The starting design was an 83-residue helical minibinder against CymR, a bacterial HTH-type transcriptional regulator. All structures and binding effects described here were computed, and none was measured.

Target sequence: MLSITSKSPYALQALTELARSDGDAPVPIAELARRRAIPVQFLEQLFAILRRAGLLRSQRGVKGGYLFARLPREITVLEVVELLDGPFGRDAVGIFAEAAAAARAVLESTTIQDVVDREVRDAGVAMYYI

Starting binder: ESLEEKLERLLLEIHEETNDSSVYDSHWYYQKSKEDPEGALRKALRVFRRLRSKYPSASEKLDALEEVVEELVEENREALAAQ

Here is the predicted structure of the unmutated complex.
Amino acid sequence: MLSITSKSPYALQALTELARSDGDAPVPIAELARRRAIPVQFLEQLFAILRRAGLLRSQRGVKGGYLFARLPREITVLEVVELLDGPFGRDAVGIFAEAAAAARAVLESTTIQDVVDREVRDAGVAMYYI
Amino acid sequence: ESLEEKLERLLLEIHEETNDSSVYDSHWYYQKSKEDPEGALRKALRVFRRLRSKYPSASEKLDALEEVVEELVEENREALAAQ
């Protein structure tokens, strides 16, 4: 089960944006969606799942929004993927089971903080695709 | 209404009609078209074909959505060619 959906990539983009913001203040979901060009209604659904799973918490009111309930360094990419898209790579057989296990191990060893750190490190370098 | 505003409106309308969030995969593929217009369009068209088959009543909205995605992808193709 290695098919692409928009759930995991968009959730990771928004979580990265949240982790890069001021950690003391909630970030409104419309702002996260705007910053990462994510359809806001879709992001609301994704974040509701993550909140119910205990990764995020929300505050109401004019200055409300979302905060991490668990530290970004404690949340793996794999657990975000599996919350949104279900078990990763569990249906693969034979040599494809080996490939899926390798991919799963990368996701399991990568935290939201690792993604943030990578993005920050890359900020001064233009990325080109030829 | 901009093309991007029309895109988001049609995505919401189709999602509300079908209760199928996979329509948002076409938005993801539109974004990937900044890097690979032809590959991204091919994948978006696959999403539309699947959704038309599953939800025949949404076909008119899906046709409109496809037209918007094709225009946005073409804009990205032109932008890449100008680099």
């Amino acid at each position: 089960m290695l098919s692409i959906t928009s759930k995991s990539p968009y959730a990771l983009q928004a979580l990265t944006e949240l982790a890069r913001s001021d950690g003391d203040a909630p970030v409104p979901i419309a702002e996260l969606a705007r910053r990462r060009a994510i359809p806001v209604q879709f992001l609301e659904q994704l974040f509701a799942i993550l909140r119910r799973a205990g990764l995020l918490r929300s505050q109401r009111g004019v200055k409300g929004g979302y905060l991490f309930a668990r530290l970004p360094r404690e949340i793996t990419v794999l657990e975000v993927v599996e919350l949104l898209d279900g078990p990763f790579g569990r249906d693969a057989v034979g040599i494809f089971a080996e490939a899926a296990a390798a991919a799963r191990a990368v996701l399991e060893s990568t935290t939201i903080q690792d993604v943030v750190d990578r993005e920050v490190r890359d900020a001064g370098v233009a990325m080109y695709y030829i | 209404e901009s093309l991007e505003e029309k895109l988001e409106r049609l995505l919401l309308e189709i999602h509300e009609e079908t209760n199928d969030s996979s329509v948002y995969d076409s938005h993801w593929y539109y974004q990937k078209s900044k890097e690979d217009p032809e590959g991204a369009l091919r994948k978006a068209l696959r999403v539309f074909r699947r959704l038309r088959s599953k939800y025949p009543s949404a076909s008119e909205k899906l046709d409109a959505l496809e037209e918007v995605v094709e225009e946005l992808v073409e804009e990205n193709r032109e932008a890449l060619a100008a680099q």

Helix 2 of the binder supplied most of the interface. Its Y24 lay against target P39 and F42, D25 hydrogen bonded to the side chain and backbone of target S6, and W28 covered target S6, P9 and Y10. Binder H27 touched target P39 and hydrogen bonded to Y10, while Q31 bonded to the backbone of target A37. From helix 1, L12 leaned on target Q41 and H15 hydrogen bonded to target Q45.

Round 1 made two mutations in the binder, E to H at position 8 and W to K at position 28. E8 had grazed target P39 and V40, and W28 had covered S6, P9 and Y10. The pair was predicted to be severely damaging, and no reliable bound arrangement emerged. Replacing a broad ring with a flexible, charged chain may have spoiled the packing, though neither mutation was tested alone.

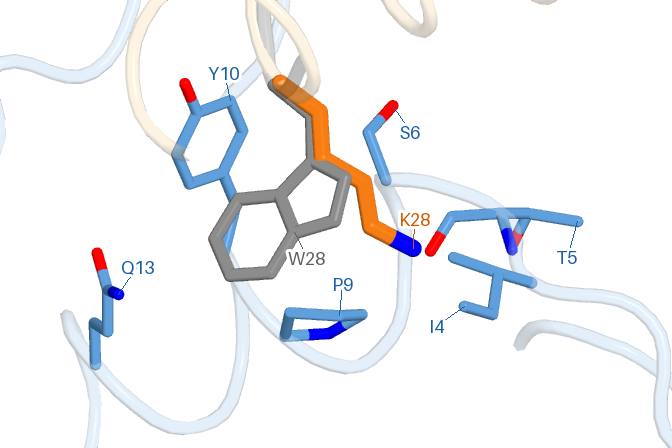
W to K at position 28, overlaid on the earlier pose near target S6, P9 and Y10, with the old side chain gray, the new one orange and target residues blue. Throughout, dashed lines are the polar contacts of just the one model drawn; a bond that most other predictions lack is treated as absent in the text.

Round 2 combined L to Q at position 12, which touched target Q41, with D to T at position 25, which bonded to target S6. This variant was predicted to bind much more weakly and could not be placed with confidence. Losing the aspartate's hydrogen bonds is one plausible cause.

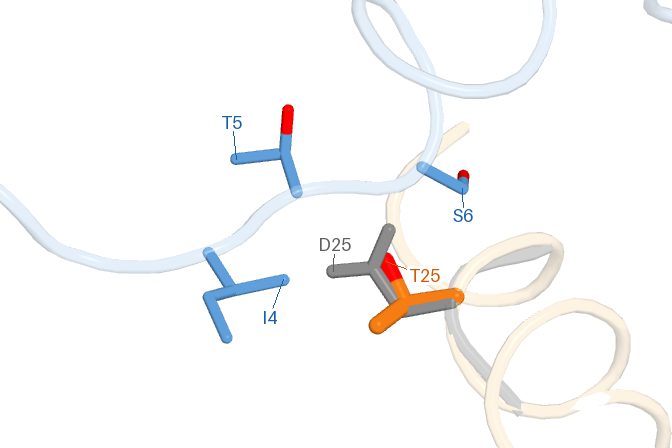
D to T at position 25, overlaid on the earlier pose near target I4, T5 and S6.

Round 3 changed E to D at position 38, a helix 3 residue with no lasting target contact. The mutation was predicted to be very damaging, leaving the binding mode uncertain. The contacts do not explain this, although aspartate generally suits helices less well than glutamate.

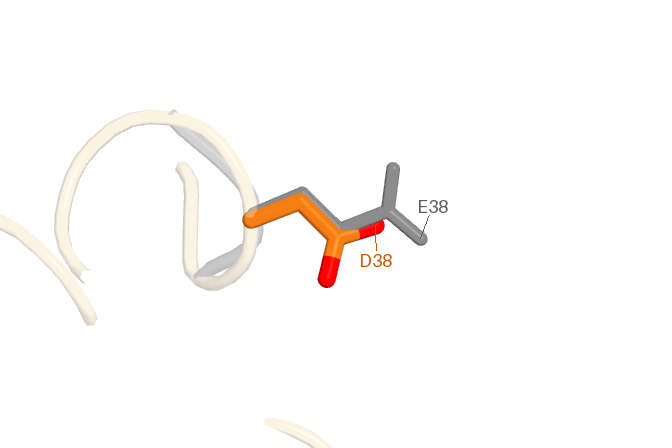
E to D at position 38, overlaid on the earlier pose, with no target residue close enough to draw.

Round 4 tried E to D at position 8, at the fringe of target P39 and V40. It was predicted to be tolerated, with no real change, so the starting design stayed. D8 only brushed P39, and there was probably little contact to lose.

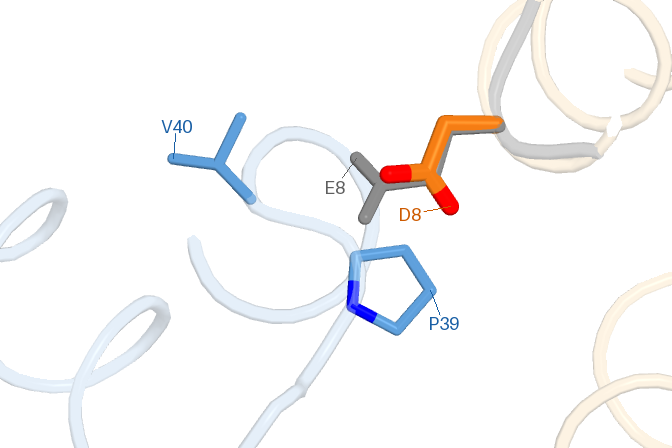
E to D at position 8, beside target P39 and V40.

In round 5 the mutation was L to N at position 12, where leucine had rested against target Q41. The variant was predicted to bind much more tightly and became the best design so far. N12 kept that contact and added a hydrogen bond to Q41, suggesting that an amide suited the polar neighbor better. Binder E8 also settled against target P39 and bonded to the backbone of V40.

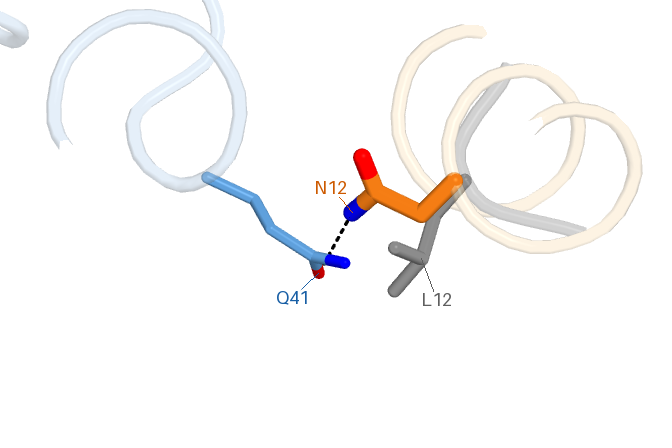
L to N at position 12, beside target Q41.

Round 6 brought W to Y at position 28, over target S6, P9 and Y10. This was predicted to be advantageous and was carried forward alongside N12. Y28 covered the same residues and its backbone gained a hydrogen bond to target Y10, although binder N12 lost its bond to Q41. The smaller ring may have let the helix seat better.

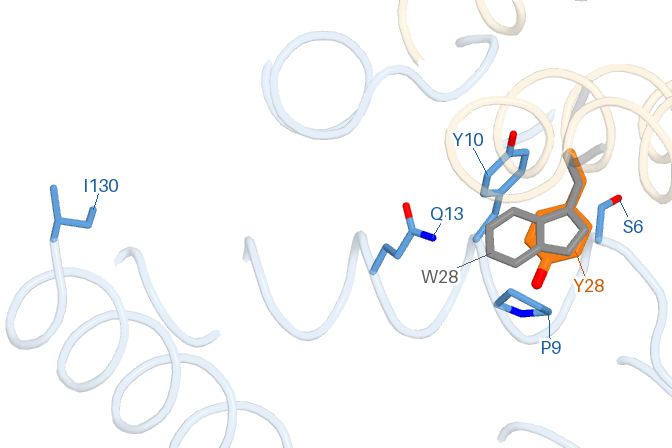
W to Y at position 28, among target S6, P9, Y10, Q13 and I130.

Round 7 paired E to R at position 8 with Y to F at position 24. E8 had engaged target P39 and the V40 backbone, and Y24 had lain against P39 and F42. Predicted binding was much weaker, with no dependable model of the complex. Either the charge reversal or the missing hydroxyl could have been responsible.

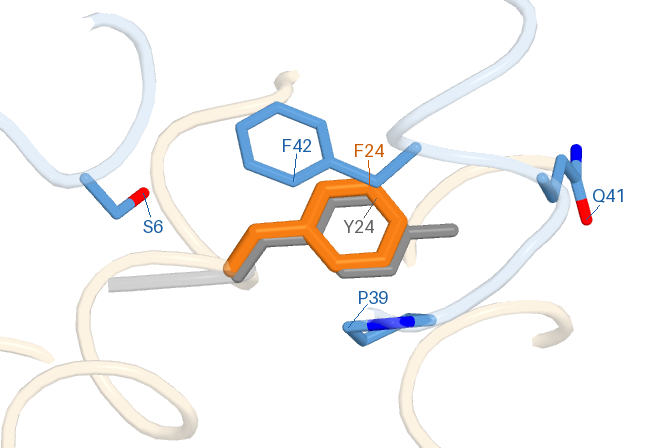
Y to F at position 24, near target S6, P39, Q41 and F42.

Round 8 changed Q to K at position 31, which had bonded to the backbone of target A37. The mutation was predicted to be neutral and was not kept. Lysine reached the backbones of target R36 and A37 and lay against Y10, but the cost of restraining and desolvating it may have offset those gains.

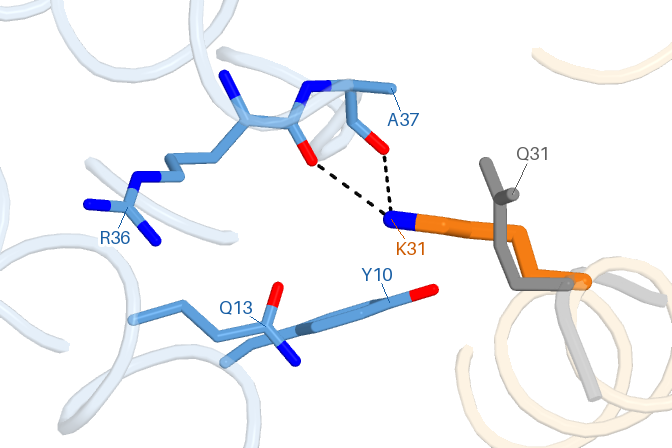
Q to K at position 31, near target Y10, Q13, R36 and A37.

Round 9 joined N to S at position 12, next to target Q41, with Y to L at position 24, over target P39 and F42. Together they were predicted to be strongly damaging. L24 contacted target S6, Y10, P39 and F42, binder L11 and H15 reached F42, and binder S21 bonded to target K7. However, S12 hardly reached Q41, and E8 lost its bond to the V40 backbone. The new contacts apparently could not replace the old ones.

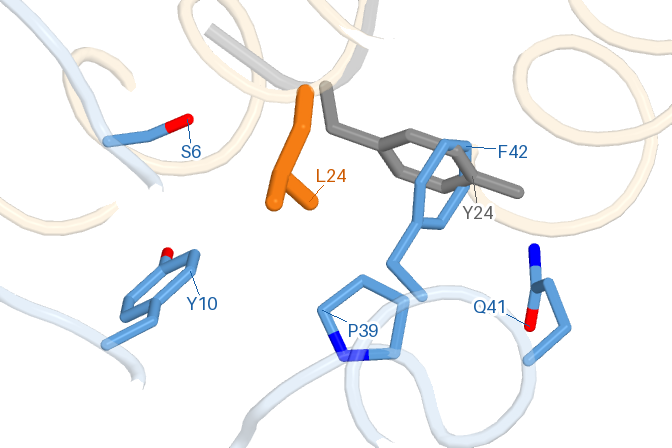
Y to L at position 24, among target S6, Y10, P39, Q41 and F42.

Round 10 tested E to N at position 8 with Q to K at position 31. The old residues had bonded to the target backbone at V40 and A37, respectively. The variant was predicted to bind more weakly. K31 made the same contacts as before and N12 regained its bond to target Q41, but N8 merely skimmed P39. Since K31 alone had been tolerated, position 8 was the likelier cause.

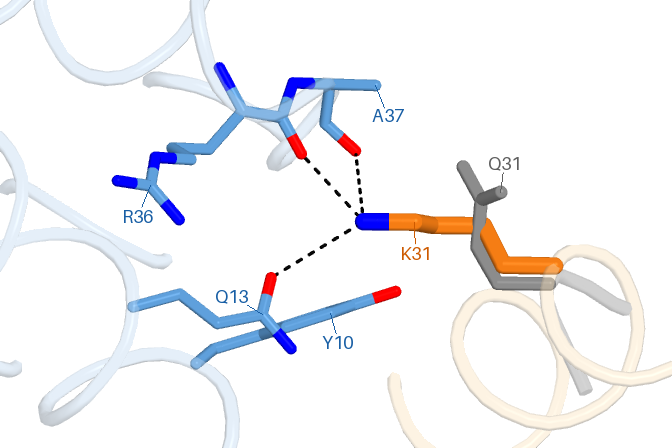
Q to K at position 31, with target Y10, Q13, R36 and A37.

Round 11 isolated E to N at position 8, replacing the glutamate that met target P39 and V40. Weaker binding was again predicted. N8 lost the V40 backbone bond and most of the P39 contact, probably because it is shorter and, being neutral, a weaker hydrogen bond acceptor.

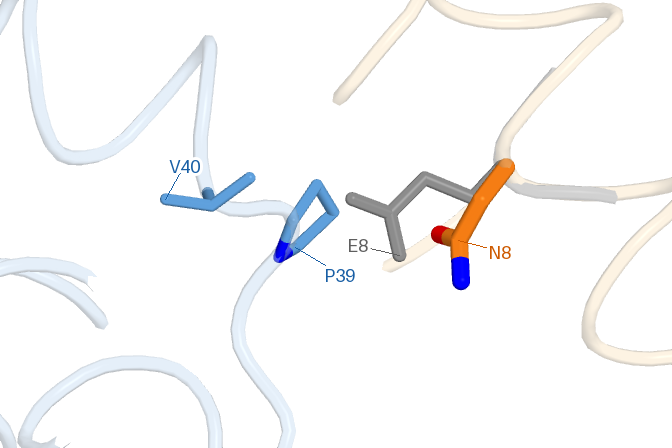
E to N at position 8, beside target P39 and V40.

Round 12 made R to E at position 49, a helix 3 site without a persistent target contact. Predicted binding stayed about the same, and the mutation was not retained. E49 did not engage the target either, which likely explains why the charge reversal was tolerated.

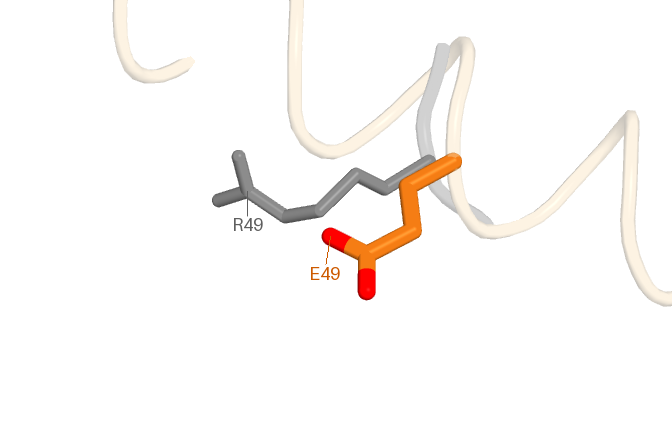
R to E at position 49, with no target residue near enough to show.

Round 13 tried Y to F at position 24 alone, changing the ring that lay against target P39 and F42. It was predicted to be severely damaging, and the binder no longer had a trustworthy placement. Only a hydroxyl had been removed, and the contacts do not reveal why it mattered, since Y24 showed no hydrogen bond to the target.

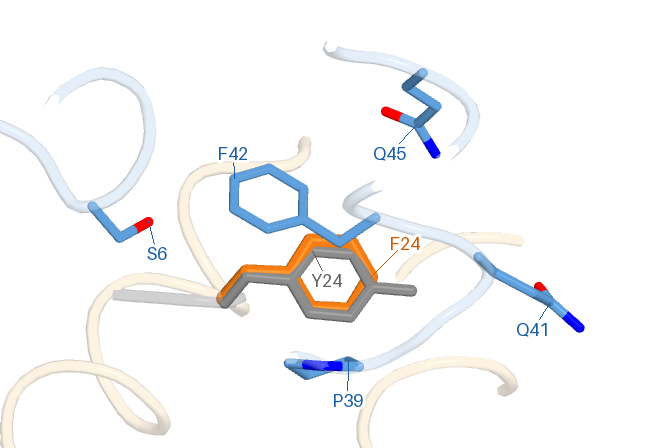
Y to F at position 24, overlaid on the earlier pose near target S6, P39, Q41, F42 and Q45.

Round 14 changed D to E at position 25, the hydrogen bonding partner of target S6. The result was predicted to bind more weakly. E25 preserved the S6 bonds and contacted target T5, but the backbone of binder Y28 lost its bond to target Y10. The longer side chain may have nudged the helix out of position.

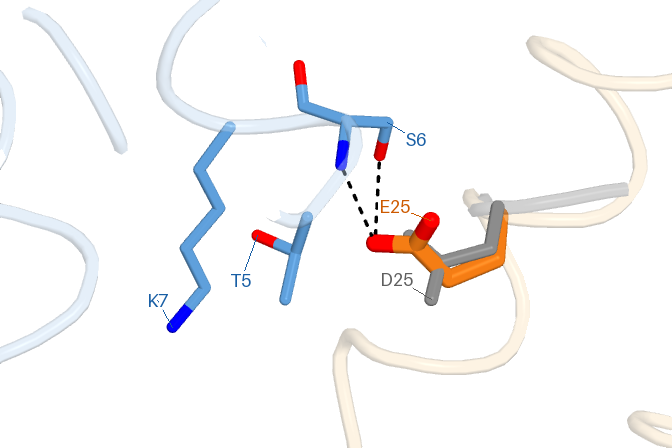
D to E at position 25, beside target T5, S6 and K7.

Round 15 combined E to N at position 8 with Q to R at position 31, again replacing the partners of target V40 and A37. The combination was predicted to be damaging. R31 lay against target Y10 and bonded to Q13 and the backbones of R36 and A37, while binder N12 bonded to Q41. N8 scarcely met P39, and the added bonds seemingly failed to make up for losing the glutamate.

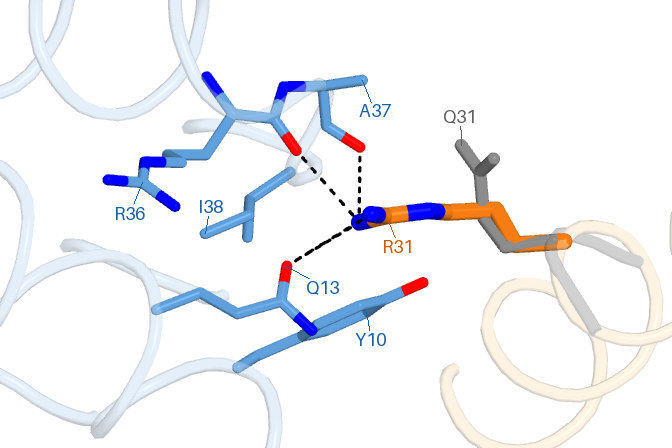
Q to R at position 31, near target Y10, Q13, R36, A37 and I38.

Round 16 introduced H to N at position 15 and E to Q at position 66. By then H15 only grazed target Q45, and E66, on helix 4, had no regular target contact. The variant was predicted to bind more tightly and became the best design so far. Neither new residue gained a contact, but binder Y29 formed a hydrogen bond to the backbone of target I4. The benefit may have been indirect and cannot be assigned to either mutation.

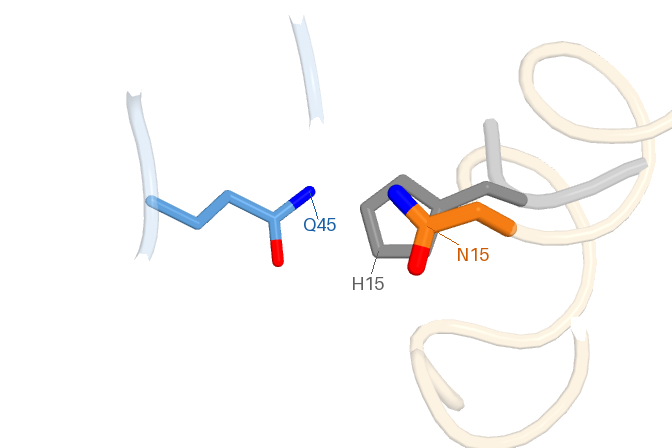
H to N at position 15, beside target Q45.

Round 17 applied Q to K at position 31 to this new background, where Q31 made only glancing contact with target Y10 and A37. The variant was predicted to bind much more weakly. K31 just brushed A37, and binder Y29 lost its bond to target I4. A shift in the binder's seating may have denied lysine the backbone bonds it made in round 8.

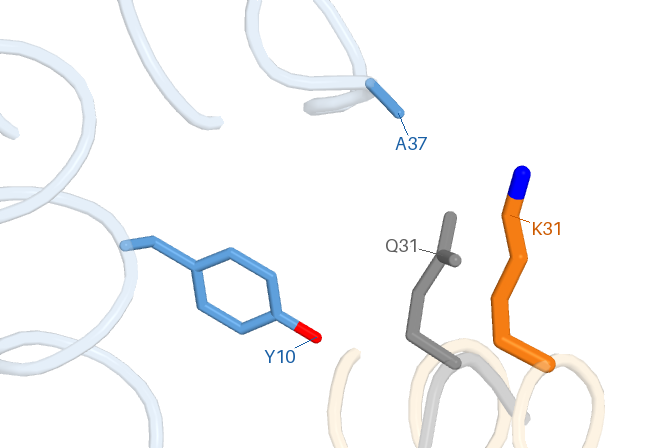
Q to K at position 31, near target Y10 and A37.

Round 18 tried Q to F at position 31, starting from the same faint contacts with target Y10 and A37. This was predicted to be damaging. F31 hardly touched Y10, so the ring probably added exposed hydrophobic surface without useful packing.

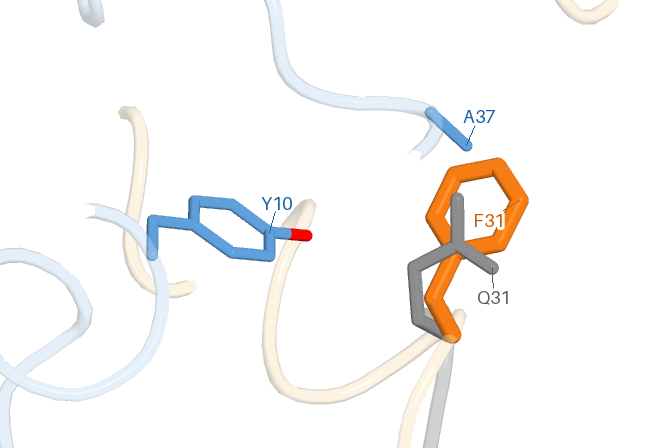
Q to F at position 31, near target Y10 and A37.

Round 19 paired N to M at position 15, on the edge of target Q45, with D to Q at position 25, which touched target T5 and bonded to S6. Much weaker binding was predicted. M15 remained marginal, Q25 lost the S6 bonds, and binder Y29 let go of target I4. Loss of the aspartate seems the likelier cause, although the mutations were not separated.

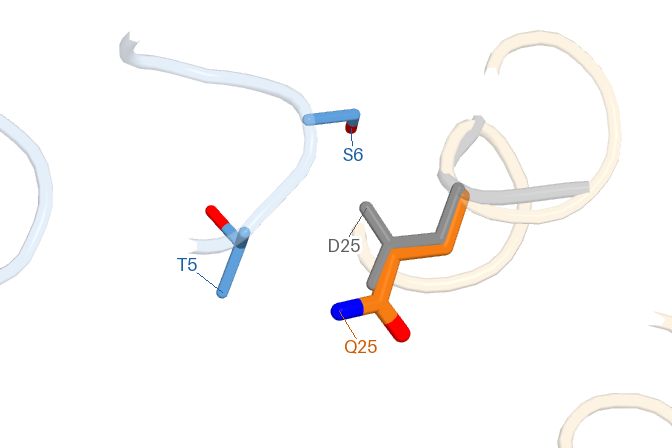
D to Q at position 25, beside target T5 and S6.

The best design overall came from round 16. It carried L to N at position 12, H to N at position 15, W to Y at position 28 and E to Q at position 66. It was predicted to bind much more tightly than the start, with a confidently modelled interface.

Final binder: ESLEEKLERLLNEINEETNDSSVYDSHYYYQKSKEDPEGALRKALRVFRRLRSKYPSASEKLDALQEVVEELVEENREALAAQ

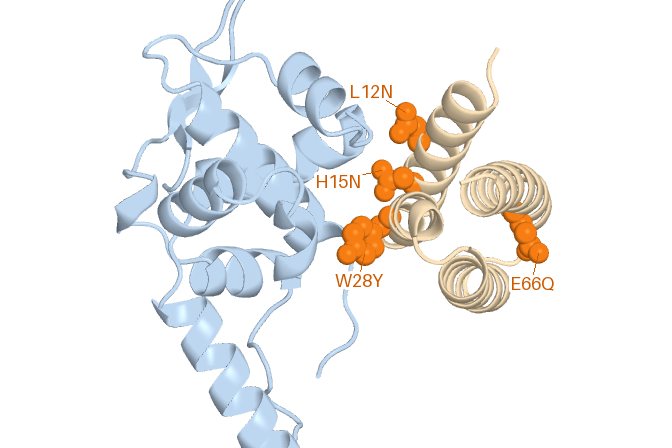
The final complex, with the target pale blue, the binder pale orange and side chains that differ from the start as orange spheres.

For this target, the predictions favor a binder helix that spans two patches, target I4 to Y10 and target P39 to F42. At the first, they favor a short carboxylate at binder position 25 for target S6, and tyrosine over tryptophan at 28 for S6, P9 and Y10. Binder H27 and Y29, which were never varied, add hydrogen bonds to target Y10 and the I4 backbone. At the second patch, they favor tyrosine, hydroxyl included, at binder position 24 against P39 and F42, with binder S21 also meeting F42. Helix 1 supports this with asparagine at 12 beside target Q41 and glutamate at 8 reaching the V40 backbone.

The predictions argue against phenylalanine at binder position 24, a longer side chain at 25, asparagine at 8 and, in the final background, lysine or phenylalanine at 31. They also favor rechecking each mutation in the design that will carry it, because extra contacts did not reliably help, and even a conservative change away from the interface, E to D at position 38, was predicted to be very damaging.